Researcher: The starting design is a nanobody against the DUF4177 domain-containing protein of Persicitalea jodogahamensis.

Target, possibly one domain of the protein: MSSYASAQVIMGDVNINDMPEVKICRLVATVKLFSSEVTAIIDYGQEIKQGGKSALLLDAATGKRREFKSLVDAINYMEANGWEFIDSFATTVSNQNLYHYHFRRKEGGK

Starting nanobody: DVQLVESGGGLVQPGGSLRLSCAASESIANYQYMAWYRQGPGEQRELVAVINPLDIPEYADSVKGRFTISRDNAKNMVYLLMSNLRPEDTAVYYCNRFGADPWGQGTQVTVSS

This is the structural model for those sequences.
């Protein structure tokens, strides 16, 4: 028996899955320095100043920042939560890579 | 060249707190790493805290839960709030752009009863 929780992509008190006007989002990820885990923010078109903490992707169960085992783990998380991967690119900041992944909301084919 | 000046060090008892400050000569508002390092007597300089380009902090295991890195982009300041200090935290503390030359003079923190 499987159960499906409501799809959730949460930053602060915002769940973008509850915002149907948001069609595209961008996950911006970096690999941690003290481990191989990945942290990320979500750009859904909101006003962001200086990378703001309110864009930090959270674990819905704990309310703490969501960490991923790898960059692909983050992509699979978005896919499992109703977002289809489109493309990616990397930029370099201070000799460290930022990874940008674009997603489109899955409309259920309807 | 960014110039970085550390301050706020001093003598403190075990369990005490200090807030270190780092003044930058130019804007630090972008997606750059800012970090705190420390160097104890006879030891190599080690990374203890960093704010990554996404403005997300990371900490070495030895200070996690006790130290908090932050920045104030309007003032071009980086801070290290140190709490529950231990004698092994005694070191010269340096603020840096993630290992880039040049380095500041550092600020001495001494934890002693």
């Amino acid at each position: 028996m499987s159960s499906y929780a409501s799809a959730q992509v949460i930053m602060g008190d915002v769940n973008i899955n509850d915002m149907p006007e948001v069609k595209i989002c961008r996950l911006v990820a970096t690999v941690k320095l003290f481990s191989s885990e990945v942290t990320a923010i979500i750009d859904y078109g909101q006003e962001i100043k200086q990378g703001g903490k309110s864009a930090l992707l959270l674990d819905a169960a704990t309310g703490k920042r969501r960490e991923f085992k790898s960059l692909v783990d983050a992509i699979n998380y978005m896919e499992a939560n109703g977002w289809e991967f489109i493309d990616s690119f990397a930029t370099t900041v201070s000799n460290q890579n930022l990874y940008h992944y674009h997603f489109r909301r899955k409309e259920g084919g309807k | 060249d960014v110039q970085l000046v550390e301050s706020g060090g001093g003598l403190v008892q075990p369990g005490g707190s200090l807030r270190l400050s780092c003044a930058a000569s130019e804007s630090i508002a972008n997606y750059q790493y800012m970090a705190w390092y420390r160097q104890g007597p006879g030891e190599q300089r080690e990374l203890v805290a960093v704010i990554n380009p996404l403005d997300i902090p990371e900490y070495a295991d030895s200070v996690k839960g006790r130290f908090t890195i932050s920045r104030d982009n309007a003032k071009n300041m980086v801070y290290l709030l140190m709490s529950n200090l231990r004698p092994e935290d005694t070191a010269v503390y340096y603020c840096n752009r993630f290992g880039a030359d040049p380095w500041g003079q550092g600020t001495q923190v001494t934890v002693s009863s």

How does it sit?

Modeller: All structures and outcomes here come from computation, with nothing measured in the laboratory. Numbering is sequential along each chain and follows no antibody scheme.

CDR2 supplies most of the interface. Its Pro53 rests on target Val93 and Leu98, Leu54 on target Thr30, Ala40 and Ile41, and Ile56 on target Leu56 and Arg65. Its Glu58 lies along the target loop of Lys32, Leu33 and Phe34, hydrogen bonding to the backbone, while framework Leu47 and Ala60 also meet that phenylalanine. Tyr33 in CDR1 and Phe98 in CDR3 both reach target Gln96.

Researcher: With that design as the baseline, what does N52R+D55N do? Binder Asn52 only grazes target Thr30 and Thr39, and Asp55 grazes target Gln50 and Gly51.

Modeller: Predicted binding is greatly reduced, and no reliable pose emerges. Arginine may be too bulky here, or the lost negative charge may matter.

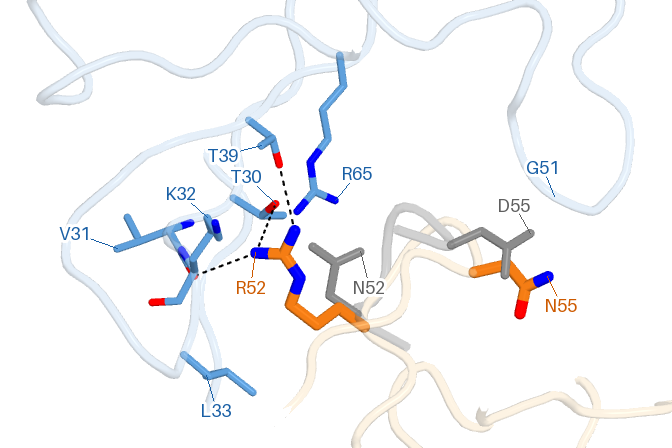
N52R+D55N, with old side chains gray, new ones orange and target residues blue, including Thr30, Thr39 and Gly51. Each close-up shows one of several predicted models, with close polar atoms joined by dashes; the description keeps to bonds found in a majority of the models.

Researcher: What about L54V+F98A? Leu54 sits on target Thr30, Ala40 and Ile41, and Phe98 on target Leu33 and Gln96.

Modeller: This mutant is a poorer predicted binder, and its placement is uncertain. Both substitutions shrink hydrophobic side chains, so it probably buries less surface.

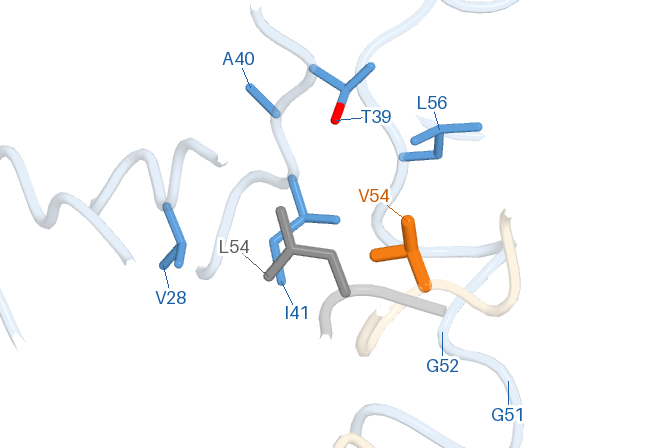
L54V with target Val28, Thr39, Ala40 and Ile41.

Researcher: D55T+E58V replaces the aspartate near target Gln50 and Gly51, and the glutamate bonded to target Leu33 and Phe34. What happens?

Modeller: The pair is predicted to diminish binding sharply, leaving no dependable pose. Valine's side chain cannot accept hydrogen bonds from the target backbone, a plausible cause, though the loss of Asp55 could contribute.

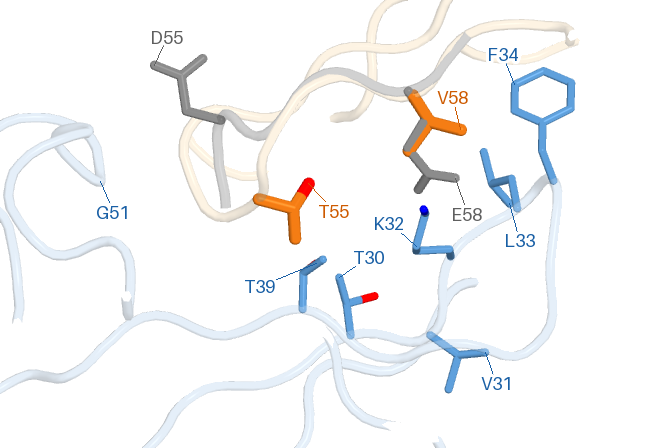
D55T+E58V laid onto the baseline pose, with target Lys32, Leu33, Phe34 and Gly51.

Researcher: And A29M+Y33Q in CDR1? Binder Ala29 brushes target Gln50, while Tyr33 leans on target Ser94 and Gln96.

Modeller: Predicted binding is essentially unchanged, so the baseline stays. Met29 finds no steady partner. Gln33 hydrogen bonds to target Gln96 and the backbone of Ser94, while binder Phe98 loses its contact with Gln96. The polar gains may roughly offset the lost packing.

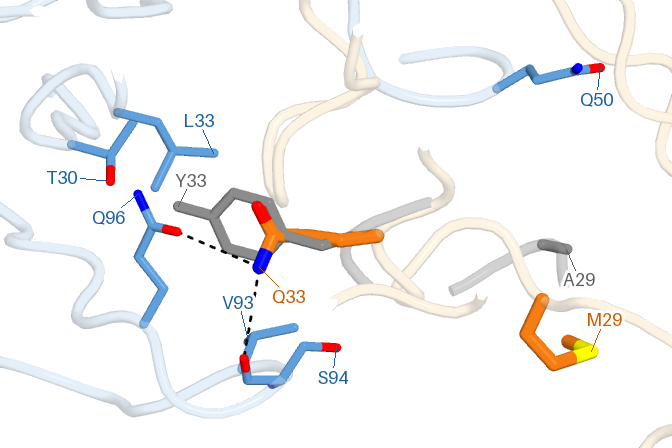
A29M+Y33Q with target Gln50, Ser94 and Gln96.

Researcher: Y33L+F98Y changes that same tyrosine, along with the phenylalanine on target Leu33 and Gln96. How does it fare?

Modeller: It is a better predicted binder, and both substitutions enter the baseline. Binder Leu33 touches target Gln96, and Tyr98 touches target Leu33. Elsewhere, Pro53 gains target Gln96 and Ile56 gains target Thr39 and Ile41, although Glu58 stops packing against target Leu33. The benefit may come indirectly from CDR2 settling against the strands, and neither substitution can take the credit alone.

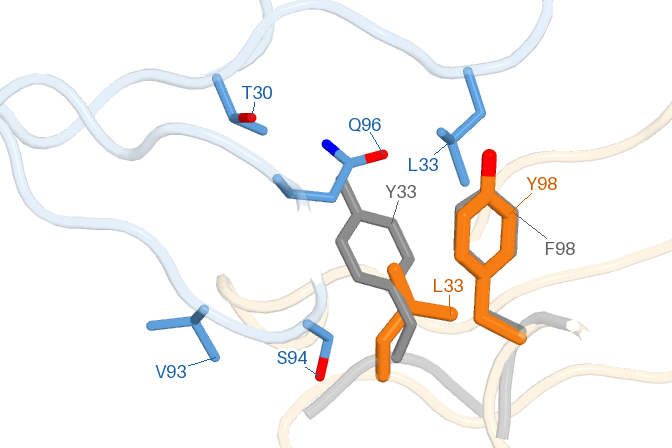
Y33L+F98Y with target Leu33, Ser94 and Gln96.

Researcher: In this baseline, Leu54 contacts target Val28, Ala29, Thr30, Ile41 and Leu98, and Tyr59 just reaches target Phe34. What follows from L54K+Y59K?

Modeller: That mutant is expected to be a much weaker binder, with no trustworthy pose. Burying a charged lysine in a largely hydrophobic patch is likely costly, although position 59 may share the blame.

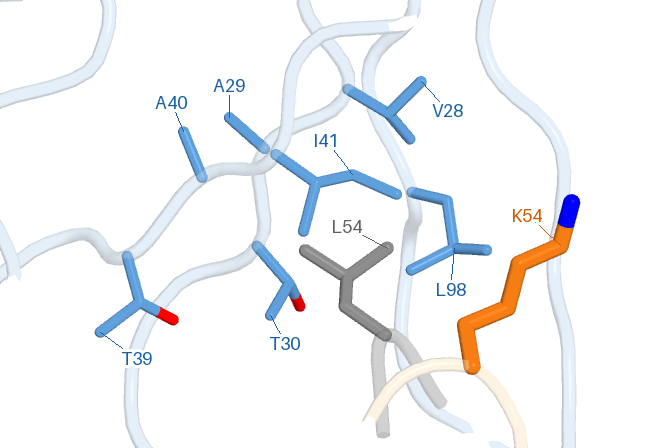
L54K laid onto the baseline pose, with target Val28, Thr30, Ile41 and Leu98.

Researcher: How about Q32Y+E58V? Binder Gln32 rests on target Val93. Glu58 lies against target Lys32 and Phe34 and bonds to the backbone of Leu33 between them.

Modeller: Predicted binding is reduced by a wide margin, and the nanobody cannot be placed with confidence. Both mutants carrying E58V fare badly, which suggests that the glutamate's grip on the loop matters.

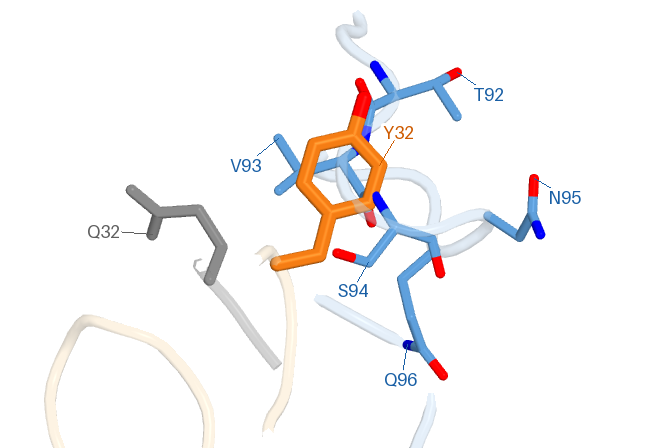
Q32Y laid onto the baseline pose, with target Val93, Ser94 and Gln96.

Researcher: I56Y+Y59V alters the isoleucine on target Thr39, Ile41, Leu56 and Arg65, plus the tyrosine skimming target Phe34. What is the result?

Modeller: It is a far poorer predicted binder, without a settled pose. A tyrosine ring may not fit the space isoleucine occupies, but the effect of Val59 cannot be separated out.

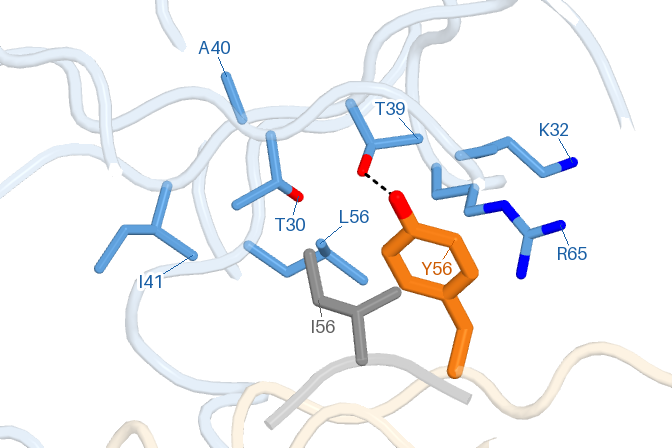
I56Y with target Thr39, Ile41, Leu56 and Arg65.

Researcher: What of L33I+Y98R, where binder Leu33 touches target Gln96 and Tyr98 touches target Leu33?

Modeller: Predicted binding stays about level, and the baseline is kept. Ile33 only skims target Val93, Ser94 and Gln96. Arg98 holds onto target Leu33 and hydrogen bonds to Gln96, while binder Leu54 gains target Ala40. Arginine's hydrocarbon stem can apparently stand in for the ring.

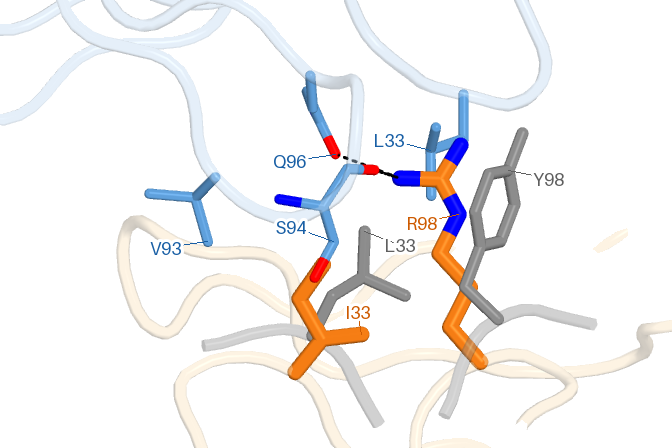
L33I+Y98R with target Leu33, Val93, Ser94 and Gln96.

Researcher: Consider I56T+E58I. Ile56 spans target Thr39, Ile41, Leu56 and Arg65, and Glu58 holds the target loop from Lys32 to Phe34.

Modeller: These substitutions are predicted to diminish binding greatly, and no clear pose results. Threonine offers less hydrophobic surface and isoleucine has no polar tip for the loop backbone, so both sites may be mismatched.

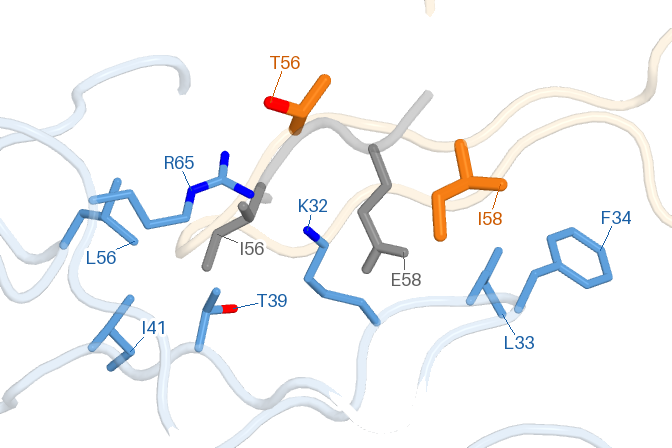
I56T+E58I with target Lys32, Phe34, Ile41 and Arg65.

Researcher: And E58K+Y98F? It reverses the charge beside that loop and restores the original phenylalanine where Tyr98 meets target Leu33.

Modeller: It is expected to be a far weaker binder. The nanobody adopts a different pose, with Lys58 making no steady contact and Phe98 merely brushing target Lys49, Gln50 and Gly51. Since Phe98 suits the starting pose, lysine is the likelier cause: it cannot accept the backbone hydrogen bond and may repel target Lys32.

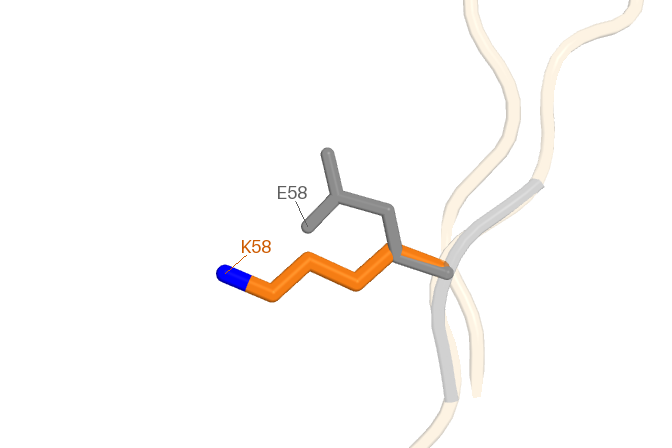
E58K, with the baseline laid onto the mutant's pose.

Researcher: I56V+E58Y trims the side chain on target Thr39, Ile41, Leu56 and Arg65, and swaps the glutamate on the target loop for a ring. How does that compare?

Modeller: Predicted binding is heavily reduced, with no reliable pose to inspect. Valine is a modest change, so I suspect that tyrosine cannot reproduce the way a carboxylate fits against the backbone.

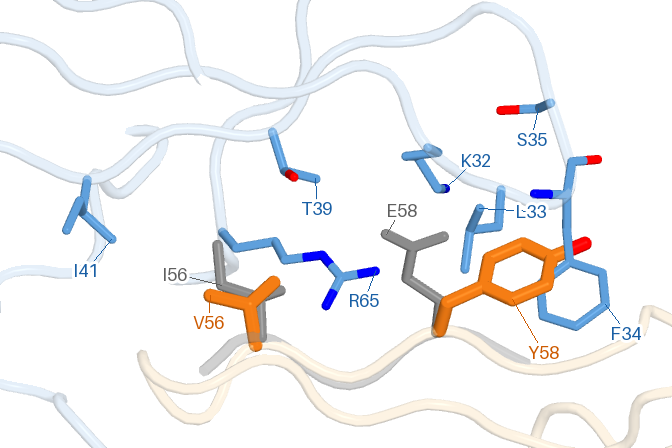
I56V+E58Y laid onto the baseline pose, with target Lys32, Phe34, Thr39 and Arg65.

Researcher: What does P53N+D55G do? Pro53 lies on target Val93, Gln96 and Leu98, and in this baseline Asp55 hydrogen bonds to the backbone of target Gly51.

Modeller: This is a much poorer predicted binder. The pose shifts, Asn53 has no lasting contact, and Gly55 hardly reaches target Lys53. Binder Leu54 loses target Val28, Ala29 and Thr30, though Glu58 gains a bond to the backbone of target Phe34. Removing proline and adding glycine probably loosens the turn that presents Leu54.

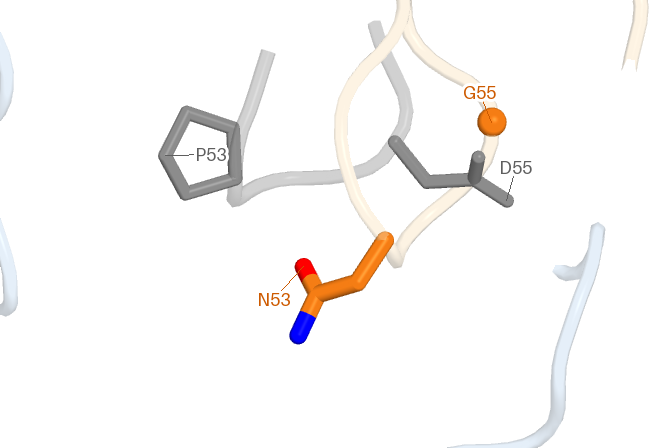
P53N+D55G, with the baseline laid onto the mutant's pose.

Researcher: L33F+N52Y adds rings where binder Leu33 meets target Gln96 and Asn52 grazes target Thr30 and Thr39. What comes of it?

Modeller: Predicted binding is reduced. The pose shifts, with Phe33 against target Thr30 and Gln96, and Tyr52 against target Thr30 and Lys32. New hydrogen bonds form too, including one from Tyr52 to the backbone of target Leu33. However, binder Pro53 loses target Val93, Gln96 and Leu98. The rings seem to win their contacts by displacing more useful ones.

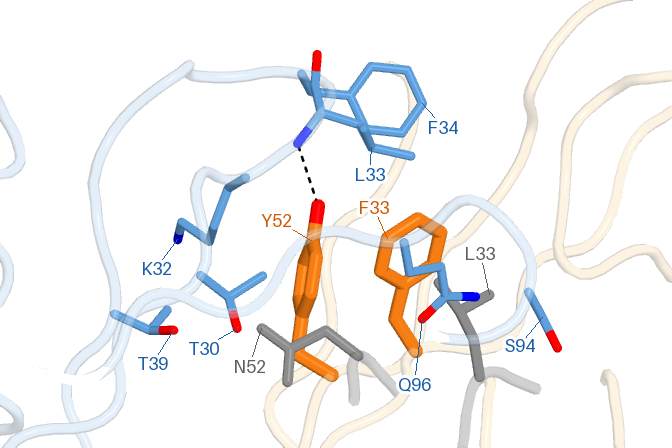
L33F+N52Y with target Thr30, Lys32, Leu33 and Gln96.

Researcher: And L33I+Y98K, again replacing the leucine on target Gln96 and the tyrosine on target Leu33?

Modeller: There is no appreciable change in predicted binding, so the baseline stands. Ile33 makes only glancing contacts, while Lys98 lies on target Leu33 and bonds to the backbone of Ser94. Binder Leu54 gains target Ala40, and framework Asn73 stops packing against target Gln50. Like arginine, lysine seems long enough to cover the target leucine while its tip finds a polar partner.

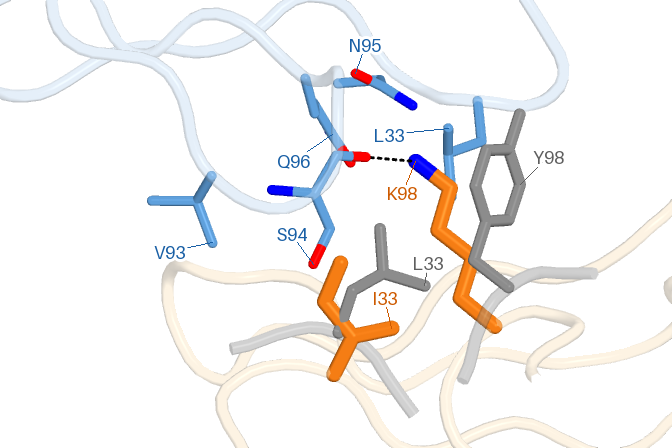
L33I+Y98K with target Leu33, Ser94 and Gln96.

Researcher: What about L54F+Y59F? Leu54 sits among target Val28, Ala29, Thr30, Ile41 and Leu98, and Tyr59 skims target Phe34.

Modeller: The pair is predicted to boost binding greatly, and both join the baseline. Phe54 keeps those partners and adds target Thr39, Ala40 and Leu56, whereas Phe59 still only skims target Phe34. Binder Tyr31 gains target Ile41 and Leu98, and the Leu33 residues of the two chains meet. In exchange, Pro53 loses target Val93, Ile56 loses target Ile41, and Asp55 loses its bond to target Gly51. The contacts suggest that Phe54 fills the hydrophobic patch more completely, although no mutant isolates it.

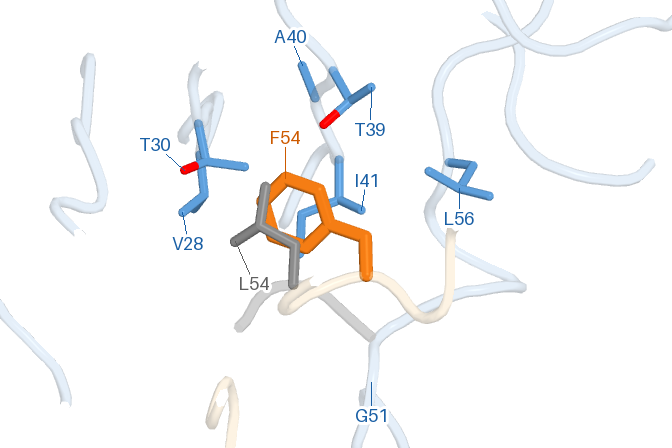
L54F with target Val28, Thr30, Thr39, Ala40, Ile41 and Leu56.

Researcher: Binder Gln32 now touches target Val93 and hydrogen bonds to Ser94, while Asp55 rests against target Lys53. How does Q32Y+D55L fare?

Modeller: It is expected to be a much weaker binder, and its pose is unresolved. Leucine removes a negative charge beside a target lysine, and tyrosine may disrupt the bond to target Ser94. Either could be responsible.

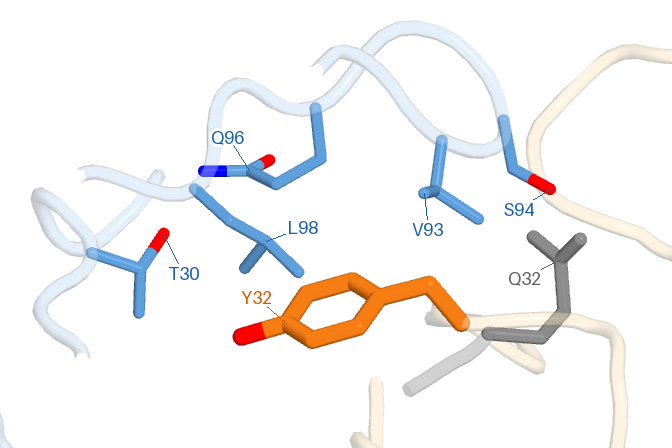
Q32Y with target Val93, Ser94 and Gln96.

Researcher: Which design comes out best overall?

Modeller: The one carrying Y33L+L54F+Y59F+F98Y, a far better predicted binder than the start, with a confidently modelled interface.

Its sequence: DVQLVESGGGLVQPGGSLRLSCAASESIANYQLMAWYRQGPGEQRELVAVINPFDIPEFADSVKGRFTISRDNAKNMVYLLMSNLRPEDTAVYYCNRYGADPWGQGTQVTVSS

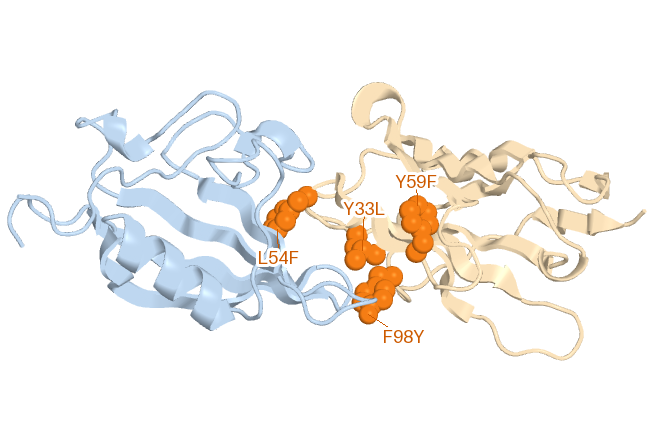
The whole final complex, with the target pale blue, the binder pale orange and the side chains of Y33L+L54F+Y59F+F98Y as orange spheres.

Researcher: So what does this target want from a binder?

Modeller: Substitutions always come in pairs here, so preferences at single positions are inferences. The predictions favor an interface carried by CDR2, with a large hydrophobic side chain at binder position 54 covering the target strands around Val28, Thr30 and Ile41. Phenylalanine appears best there, while mutants with valine or lysine lose ground. They also favor keeping Pro53, Asp55 and Ile56 around it, and Glu58 to accept hydrogen bonds from the backbone of target Leu33 and Phe34. Every mutant that replaces one of those four is a much poorer predicted binder.

Binder positions 33 and 98 are more forgiving. Leucine with tyrosine is favored over the starting pair, and isoleucine with arginine or lysine does about as well, so position 98 seems mainly to need enough reach to cover target Leu33. The predictions argue against bulky residues at binder position 52, against loosening the CDR2 turn, and against giving up its acidic side chains.